Q: The target is a bacterial cyclic nucleotide-binding domain-containing protein: MTERPAHLAHLEHLGDATKFSPQIHALIPKCDLLENFSPAEVRLLAHFMDVYQAPAGTEIIREGEGGDFMLMLIEGKVEVLKRDRWNTPQMIAVVEAGKTLGEMSMIDGEPRFATCLAAEPTVLAVLDRENLARIIVEQPMLGAKILMELVLMLSQRLRSTSARLLQLMDDQSHRATNLL

The starting design is a 66-residue minibinder: MDERLEEKIAFFEEQVRYVLKKLEESDEDDKEKIAEIILDILSMFSRFVKRYIRNGGGDDDAVFLA

Computed backbone of the complex, before any changes:
Amino acid sequence: MTERPAHLAHLEHLGDATKFSPQIHALIPKCDLLENFSPAEVRLLAHFMDVYQAPAGTEIIREGEGGDFMLMLIEGKVEVLKRDRWNTPQMIAVVEAGKTLGEMSMIDGEPRFATCLAAEPTVLAVLDRENLARIIVEQPMLGAKILMELVLMLSQRLRSTSARLLQLMDDQSHRATNLL
Amino acid sequence: MDERLEEKIAFFEEQVRYVLKKLEESDEDDKEKIAEIILDILSMFSRFVKRYIRNGGGDDDAVFLA
């Protein structure tokens, strides 16, 4: 029995995700991480996740805190807030059911980059680093699949960031030429 | 940065695939050690990604980093 993470102690724990397998499976088309998962793989994964419920207005993840878990939204909406250079929270996104958050902190143990706030009543499945390690050992085929999806996610983010950076450099070069 | 970035991506992808293959072939006694190696590689990749985004990315990447 995995002890509840301290950051989730204020949320109602609804048990492991096995009872939510049909809902999670229905969300696969919306979930990049799980897009290649079969119903059987979702049921198996659900055993290693815990489900929580957050009322509207609840802070699920706080910018700057430590964390070793990721979450998947089963139901509800989450606002992502990042403090600007003036230390003022700015809403940068609204994330809907089927999407995942917090993967990188689960992987690398670094502080949370942004705050995640329930915009409405929200149900979330949580996978922590400890249970990811258990999957890798106890269910190696499932573990390999999750790990390769995480690797692909990181690779795609690097490629998209590189493309944006290249575009910005081209724009700056054209502006400088035009001003001369 | 484009060609060198693709080399870095390929390196991390290949390392994870290689160690996953070793996990599949390993004795039960070694699986926990190999799993730790995979997670360490993934952690290094995650930190490289964060550094790259910080140096060249904007606020649009904040959701990904959440």
């Amino acid at each position: 029995m995995t002890e509840r993470p301290a950051h989730l102690a204020h949320l109602e724990h609804l048990g492991d995700a096995t009872k939510f397998s049909p809902q999670i499976h229905a969300l696969i088309p919306k979930c990049d991480l799980l897009e290649n998962f079969s119903p059987a793989e979702v049921r198996l994964l659900a055993h290693f996740m815990d489900v929580y419920q957050a009322p509207a207005g609840t802070e699920i993840i706080r910018e700057g805190e430590g964390g070793d878990f990721m979450l998947m939204l089963i139901e509800g909406k989450v606002e992502v807030l990042k403090r600007d250079r003036w230390n003022t929270p700015q809403m940068i996104a609204v994330v809907e059911a089927g999407k995942t958050l917090g993967e990188m902190s689960m992987i690398d143990g670094e502080p949370r980059f942004a705050t995640c706030l329930a915009a409405e009543p929200t149900v979330l499945a949580v996978l922590d680093r400890e249970n990811l390690a258990r999957i890798i050992v106890e269910q190696p085929m499932l573990g390999a699949k999750i790990l390769m999806e995480l690797v692909l996610m990181l690779s795609q983010r690097l490629r998209s960031t590189s493309a944006r950076l290249l575009q910005l450099m081209d724009d700056q070069s054209h502006r400088a030429t035009n001003l001369l | 940065m484009d060609e060198r970035l693709e080399e870095k991506i390929a390196f991390f992808e290949e390392q994870v695939r290689y160690v996953l293959k070793k996990l599949e072939e390993s004795d039960e006694d070694d699986k926990e050690k190999i799993a730790e190696i995979i997670l360490d590689i993934l952690s290094m990749f995650s930190r490289f990604v964060k550094r790259y985004i910080r140096n060249g990315g904007g606020d649009d990447d904040a959701v990904f980093l959440a």

Where do they meet?

A: The binder's first two helices cover a hydrophobic stretch of the target, including Ile136, Leu147, Val151, Leu154 and Leu158, with Asp108 and Glu110 alongside. Its third helix reaches toward target Phe113. All structures and binding outcomes here come from computation, not measurement.

Q: The first candidate puts glycine in place of binder Ser43, which rests on target Ile107 and Asp108. What happens to binding?

A: Predicted binding increases, making this the current lead. Gly43 only grazes those residues, so losing the side chain may relieve crowding.

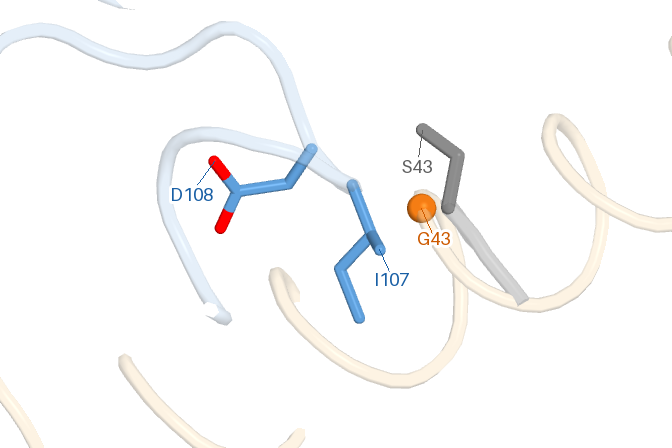
Glycine in place of Ser43 near target Ile107 and Asp108, with the old side chain gray, the new residue orange and target residues blue. In every panel, a dashed line is a polar contact in that particular model; some don't hold up in repeat predictions, and the text doesn't count them.

Q: Next come alanine in place of Ser46, valine in place of Ala62 and lysine in place of Leu65. Ser46 hydrogen-bonds to target Asp108, while the others touch target Ile92 and Phe113, respectively. Is this worse than the current lead?

A: Yes, it is predicted to be worse. Ala46 cannot make that hydrogen bond, Val62 leaves Ile92, and Lys65 shifts to target Leu101. Any of these could contribute.

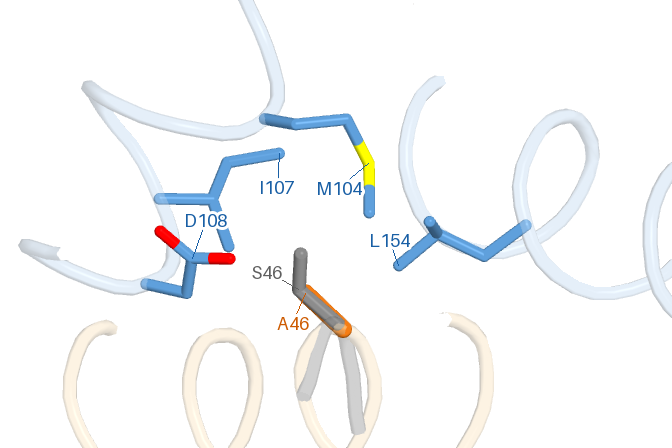
Alanine in place of Ser46, with target Met104, Ile107, Asp108 and Leu154.

Q: Ala66 brushes target Val80, Cys116 and their neighbors. Does isoleucine in its place weaken binding?

A: No, it strengthens predicted binding and joins the current lead. Ile66 nestles against target Ile61, Val80, Ala114 and Cys116, while its backbone hydrogen-bonds to Ser105 and Arg112. It probably fills a hydrophobic pocket that alanine leaves largely empty.

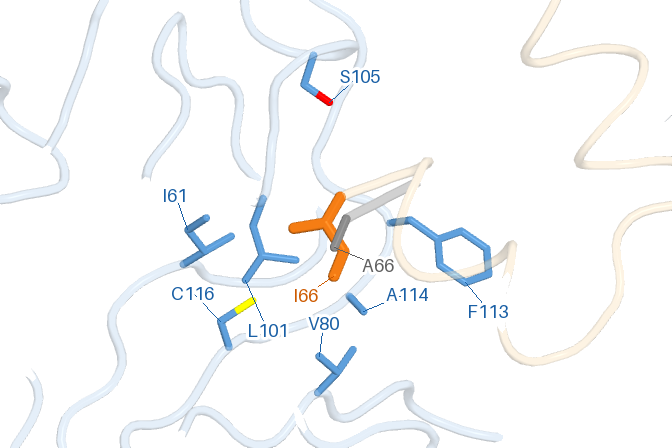
Isoleucine in place of Ala66, with target Ile61, Val80, Ala114 and Cys116.

Q: Consider methionine in place of Leu5, alanine in place of Glu36 and threonine in place of Leu65. The originals touch target Leu158, form a salt bridge with Arg129, and pack and backbone-bond with Phe113, respectively. Harmful or helpful?

A: Very harmful, according to the prediction. Met5 keeps its contact, but the salt bridge disappears and Thr65 leaves Phe113 for target Met104. Those two losses are plausible causes.

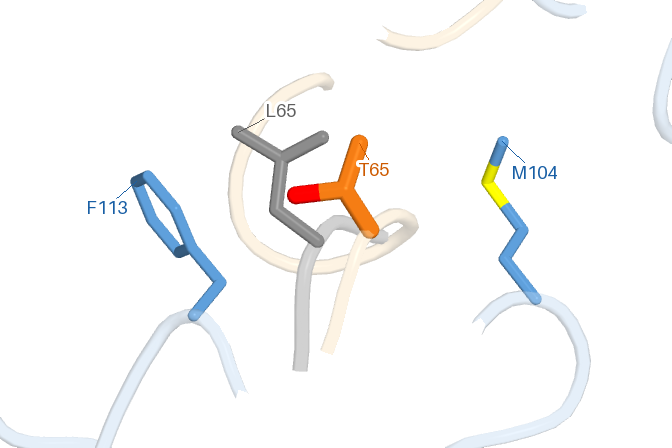
Threonine in place of Leu65, with target Met104 and Phe113.

Q: Leu39 lies against target Leu132, Ala133 and Ile136, Asp40 pairs with target Arg129, and Gly43 skims target Asp108. Does lysine in place of Leu39, with arginine in place of Asp40 and phenylalanine in place of Gly43, reduce affinity?

A: Yes, predicted affinity falls sharply. Lys39 and Arg40 make no lasting target contact, and Phe43 presses on Asp108. Lost hydrophobic packing, positive charges near Arg129 and crowding could all matter.

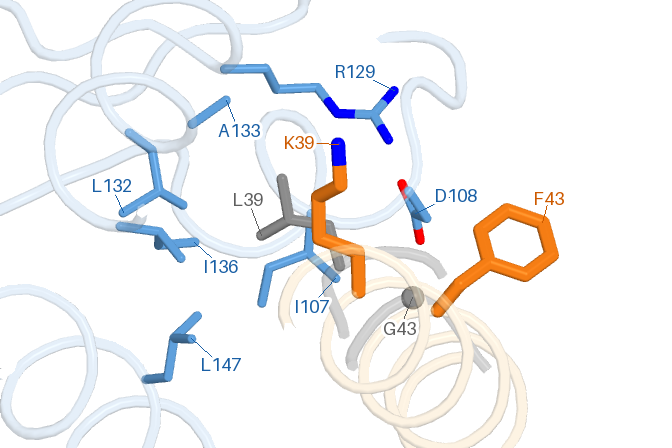
Lysine in place of Leu39 and phenylalanine in place of Gly43, with target Asp108, Arg129, Leu132 and Ile136.

Q: Take alanine in place of Leu5, aspartate in place of Glu32 and tyrosine in place of Gly56. Leu5 contacts target Leu158, while the others graze target Val137 and the Leu165 area. Is this worth synthesizing for tighter binding?

A: Likely so: it is predicted to bind better, and all three carry forward. Ala5 and Asp32 keep similar contacts, while Tyr56 lies on Leu165 and its backbone bonds to target Arg164. Binder Asp2 also gains a hydrogen bond to target Ser162. The wider coverage may help, though no substitution is isolated.

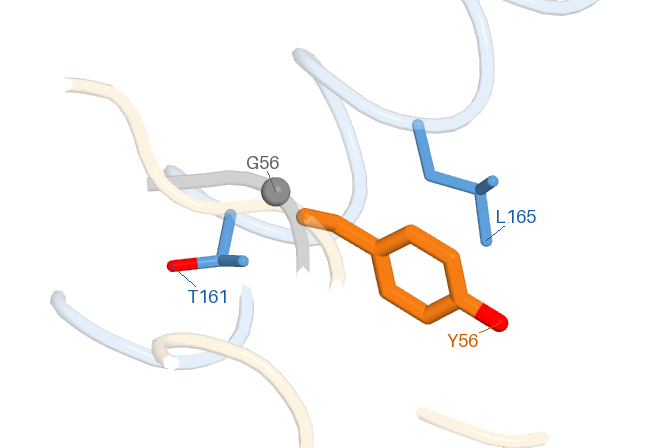
Tyrosine in place of Gly56, with target Thr161 and Leu165.

Q: Besides Asp2 on target Ser162, Leu20 meets target Ala144 and Leu147, and Ala62 meets target Phe113. What happens with serine in place of Asp2, isoleucine in place of Leu20 and aspartate in place of Ala62?

A: Predicted binding decreases. Ser2 loses the hydrogen bond, while the others keep their partners. A charge against Phe113 or a differently branched residue at 20 might fit poorly, but the contacts don't settle it.

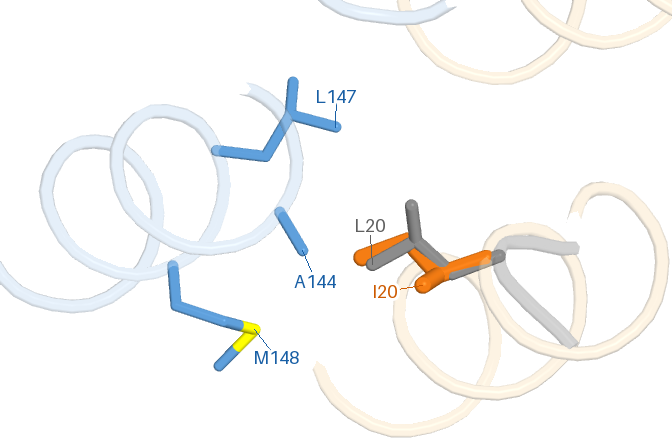
Isoleucine in place of Leu20, with target Ala144, Leu147 and Met148.

Q: Is a candidate worse with alanine in place of Glu13, tyrosine in place of Phe48 and arginine in place of Asp61? The originals touch target Val151, touch Leu158 and form a salt bridge with Arg157, respectively.

A: No, it is predicted to be equivalent, so the current lead stays. Ala13 makes less contact and Tyr48 keeps Leu158. Arg61 loses the bridge and nears target Arg164, but binder Asp60 pairs with that arginine, perhaps compensating.

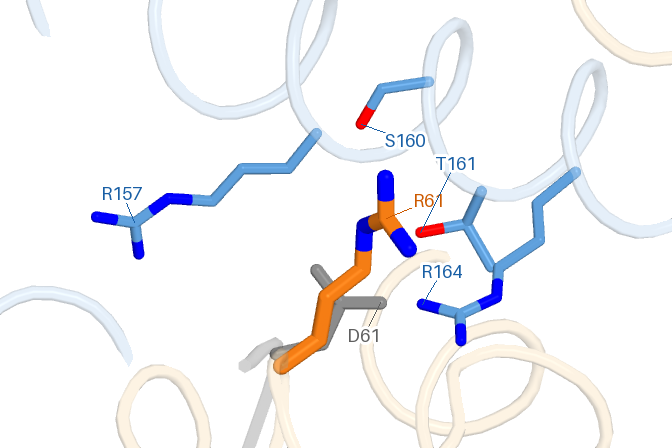
Arginine in place of Asp61, with target Arg157, Ser160, Thr161 and Arg164.

Q: Leu23 sits against target Ile136. Does histidine in its place weaken binding?

A: No, modelled binding looks unaffected, and leucine stays. His23 still reaches Ile136, suggesting that this spot tolerates some polarity.

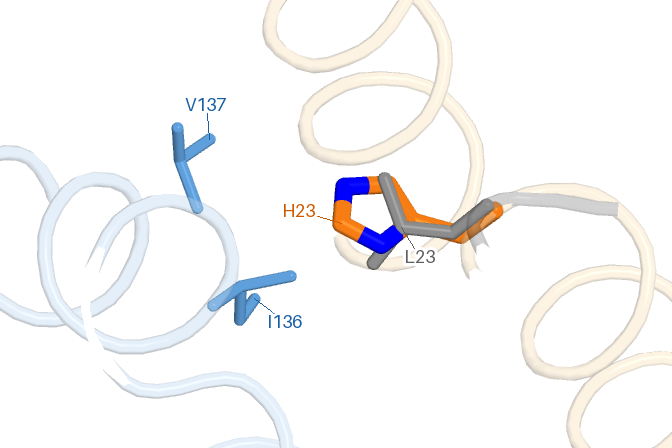
Histidine in place of Leu23, with target Ile136 and Val137.

Q: Asp32 has only glancing contact with target Val137. Is glutamate in its place harmful or helpful?

A: Neither, by prediction, so aspartate stays. Glu32 is just as peripheral. This reversal suggests that the earlier gain came from Ala5, Tyr56 or both.

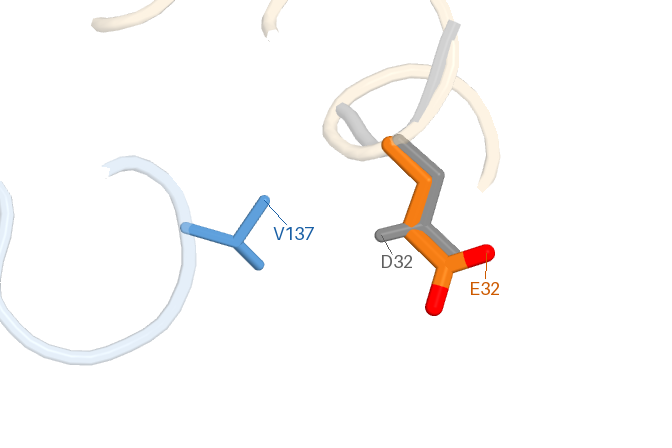
Glutamate in place of Asp32, with target Val137.

Q: Phe11 has no consistent target contact. Does tyrosine in its place reduce affinity?

A: No, expected affinity holds, and the current lead stands. Tyr11 also stays clear of the target, so its hydroxyl presumably adds nothing there.

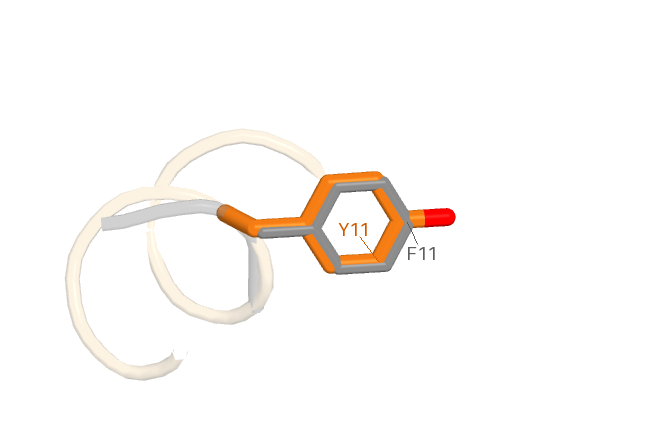
Tyrosine in place of Phe11, with no target residue close enough to draw.

Q: Is serine alone in place of Asp2, which bonds to target Ser162, worth synthesizing?

A: Probably not, since predicted binding is unchanged. Ser2 drops the bond and just brushes target Leu166. That bond seems dispensable, which points to Ile20 or Asp62 in the earlier decline.

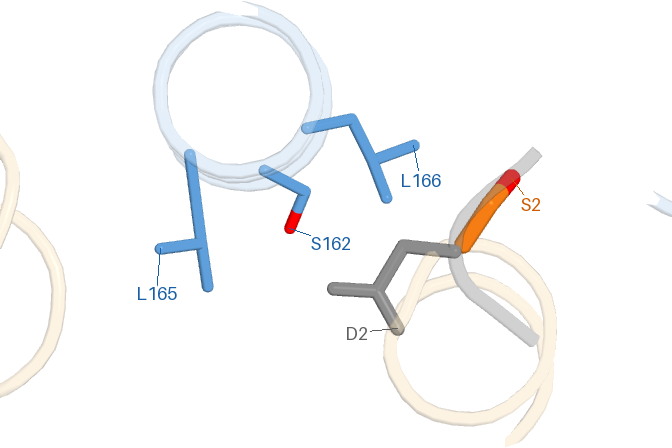
Serine in place of Asp2, with target Ser162, Leu165 and Leu166.

Q: Now take tyrosine in place of Ala5, isoleucine in place of Leu20 and leucine in place of Ser46. The first two touch target Leu158 and Leu147, and Ser46 hydrogen-bonds to target Asp108 and the Met104 backbone. What happens?

A: Predicted binding drops steeply, and no reliable bound arrangement emerges. Leucine cannot make serine's side-chain bonds and may be too large, though the other substitutions could share the blame.

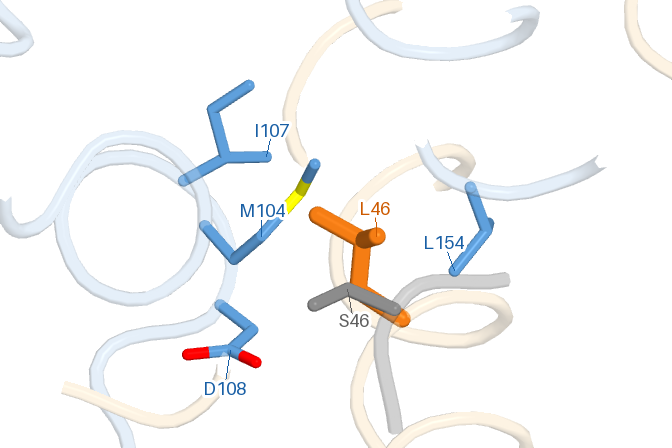
Leucine in place of Ser46, with target Met104, Ile107, Asp108 and Leu154.

Q: Is valine in place of Leu20, with tyrosine in place of Val63 and arginine in place of Leu65, worse than the current lead? Leu20 contacts target Ala144 and Leu147, Val63 grazes target Ala93 and Leu101, and Leu65 holds target Phe113.

A: Yes, far worse in the prediction. Val20 keeps its partners and Tyr63 gains packing, but Arg65, while still touching Phe113, loses the backbone bond. Disturbing that pairing is one possible cause.

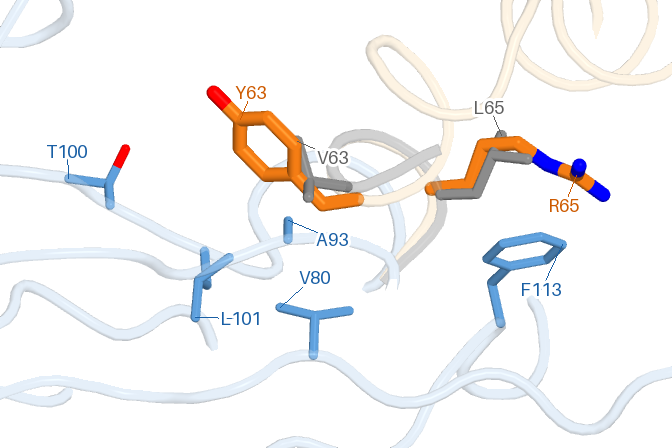
Arginine in place of Leu65 and tyrosine in place of Val63, with target Ala93, Leu101 and Phe113.

Q: Ile38 touches target Leu147, Ser46 bonds to target Met104 and Asp108, and Arg54 pairs with target Glu110. Does valine in place of Ile38, with tyrosine in place of Ser46 and phenylalanine in place of Arg54, weaken binding?

A: Yes, the predicted loss is large, and the binder's placement is too uncertain to read contacts. Bulk at 46 is again suspect, as is removing the charge that pairs with Glu110.

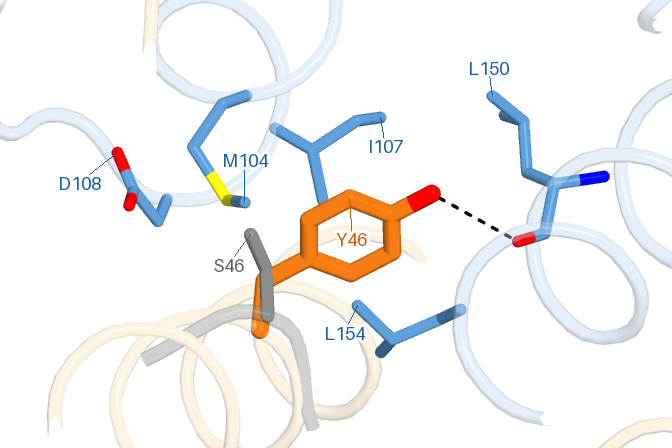
Tyrosine in place of Ser46, with target Met104, Ile107, Asp108 and Leu154.

Q: How about isoleucine in place of Lys8, asparagine in place of Leu23 and methionine in place of Gly58? Leu23 rests on target Ile136, while the others skim target Leu158 and Arg164. Harmful or helpful?

A: Harmful, the prediction suggests. Ile8 and Met58 pack more closely, but Asn23 nearly loses Ile136, a contact histidine keeps. That loss, or reduced loop flexibility without glycine, may outweigh the additions.

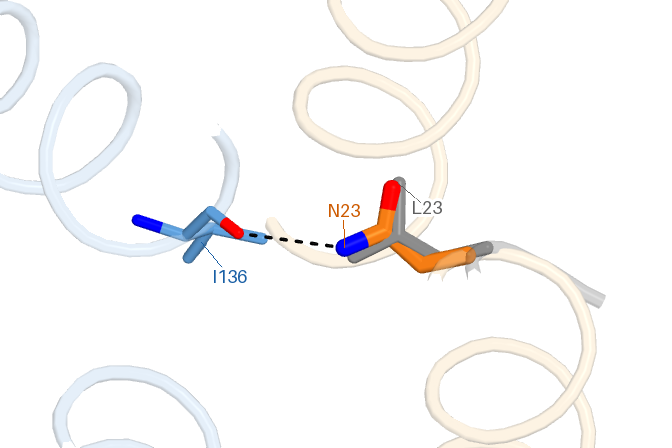
Asparagine in place of Leu23, with target Ile136.

Q: Does methionine in place of Asp61, the partner of target Arg157, reduce affinity?

A: No, computed affinity stays about level, and aspartate remains. Met61 lies along target Ser160, Thr161 and Arg164, and binder Asp60 pairs with Arg164, possibly offsetting the lost bridge.

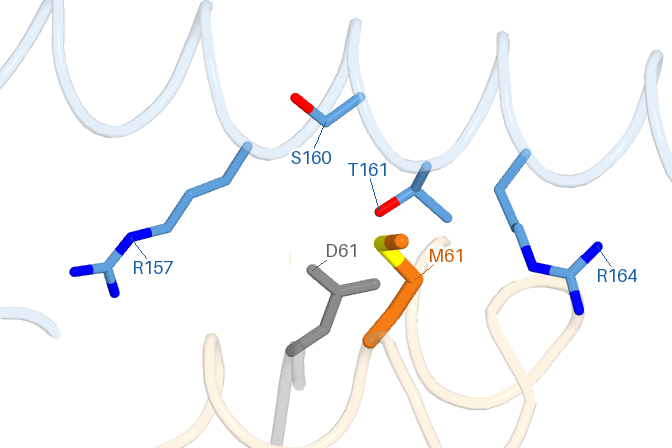
Methionine in place of Asp61, with target Arg157, Ser160, Thr161 and Arg164.

Q: Which design is best overall?

A: The one carrying Ala5, Asp32, Gly43, Tyr56 and Ile66. It is predicted to bind far better than the start, with a confidently modelled interface: MDERAEEKIAFFEEQVRYVLKKLEESDEDDKDKIAEIILDILGMFSRFVKRYIRNYGGDDDAVFLI

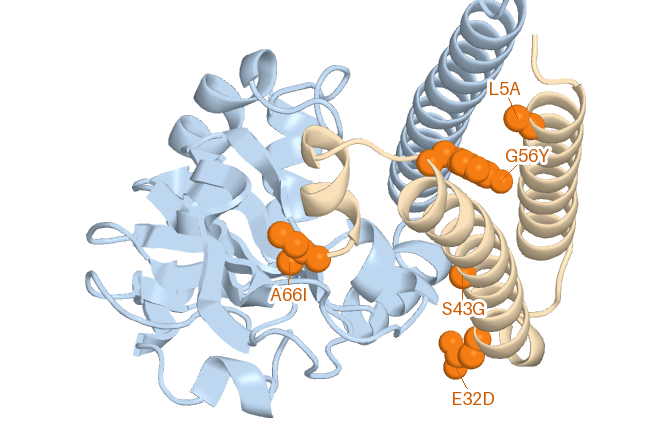
The final complex, with the target pale blue, the binder pale orange and side chains that differ from the start as orange spheres.

Q: What does this target want from a binder?

A: The predictions most directly favor glycine at binder position 43 and a larger hydrophobic residue, isoleucine, in the pocket at 66. They also favor Tyr56 and Ala5, whose contributions remain unseparated. Hydrophobic binder residues, including Leu20, Leu39, Phe45 and Val49, cover the target's helices.

Evidence from combined substitutions supports keeping a small hydrogen-bonding serine at 46, leucine at 65 against target Phe113, acids at 36 and 40 facing target Arg129, and arginine at 54 facing target Glu110. Positions 2, 11, 32 and 61 tolerate the changes tried. The predictions argue against bulk at 43 or 46, positive charge at 39 or 40, and polar replacements for Leu65.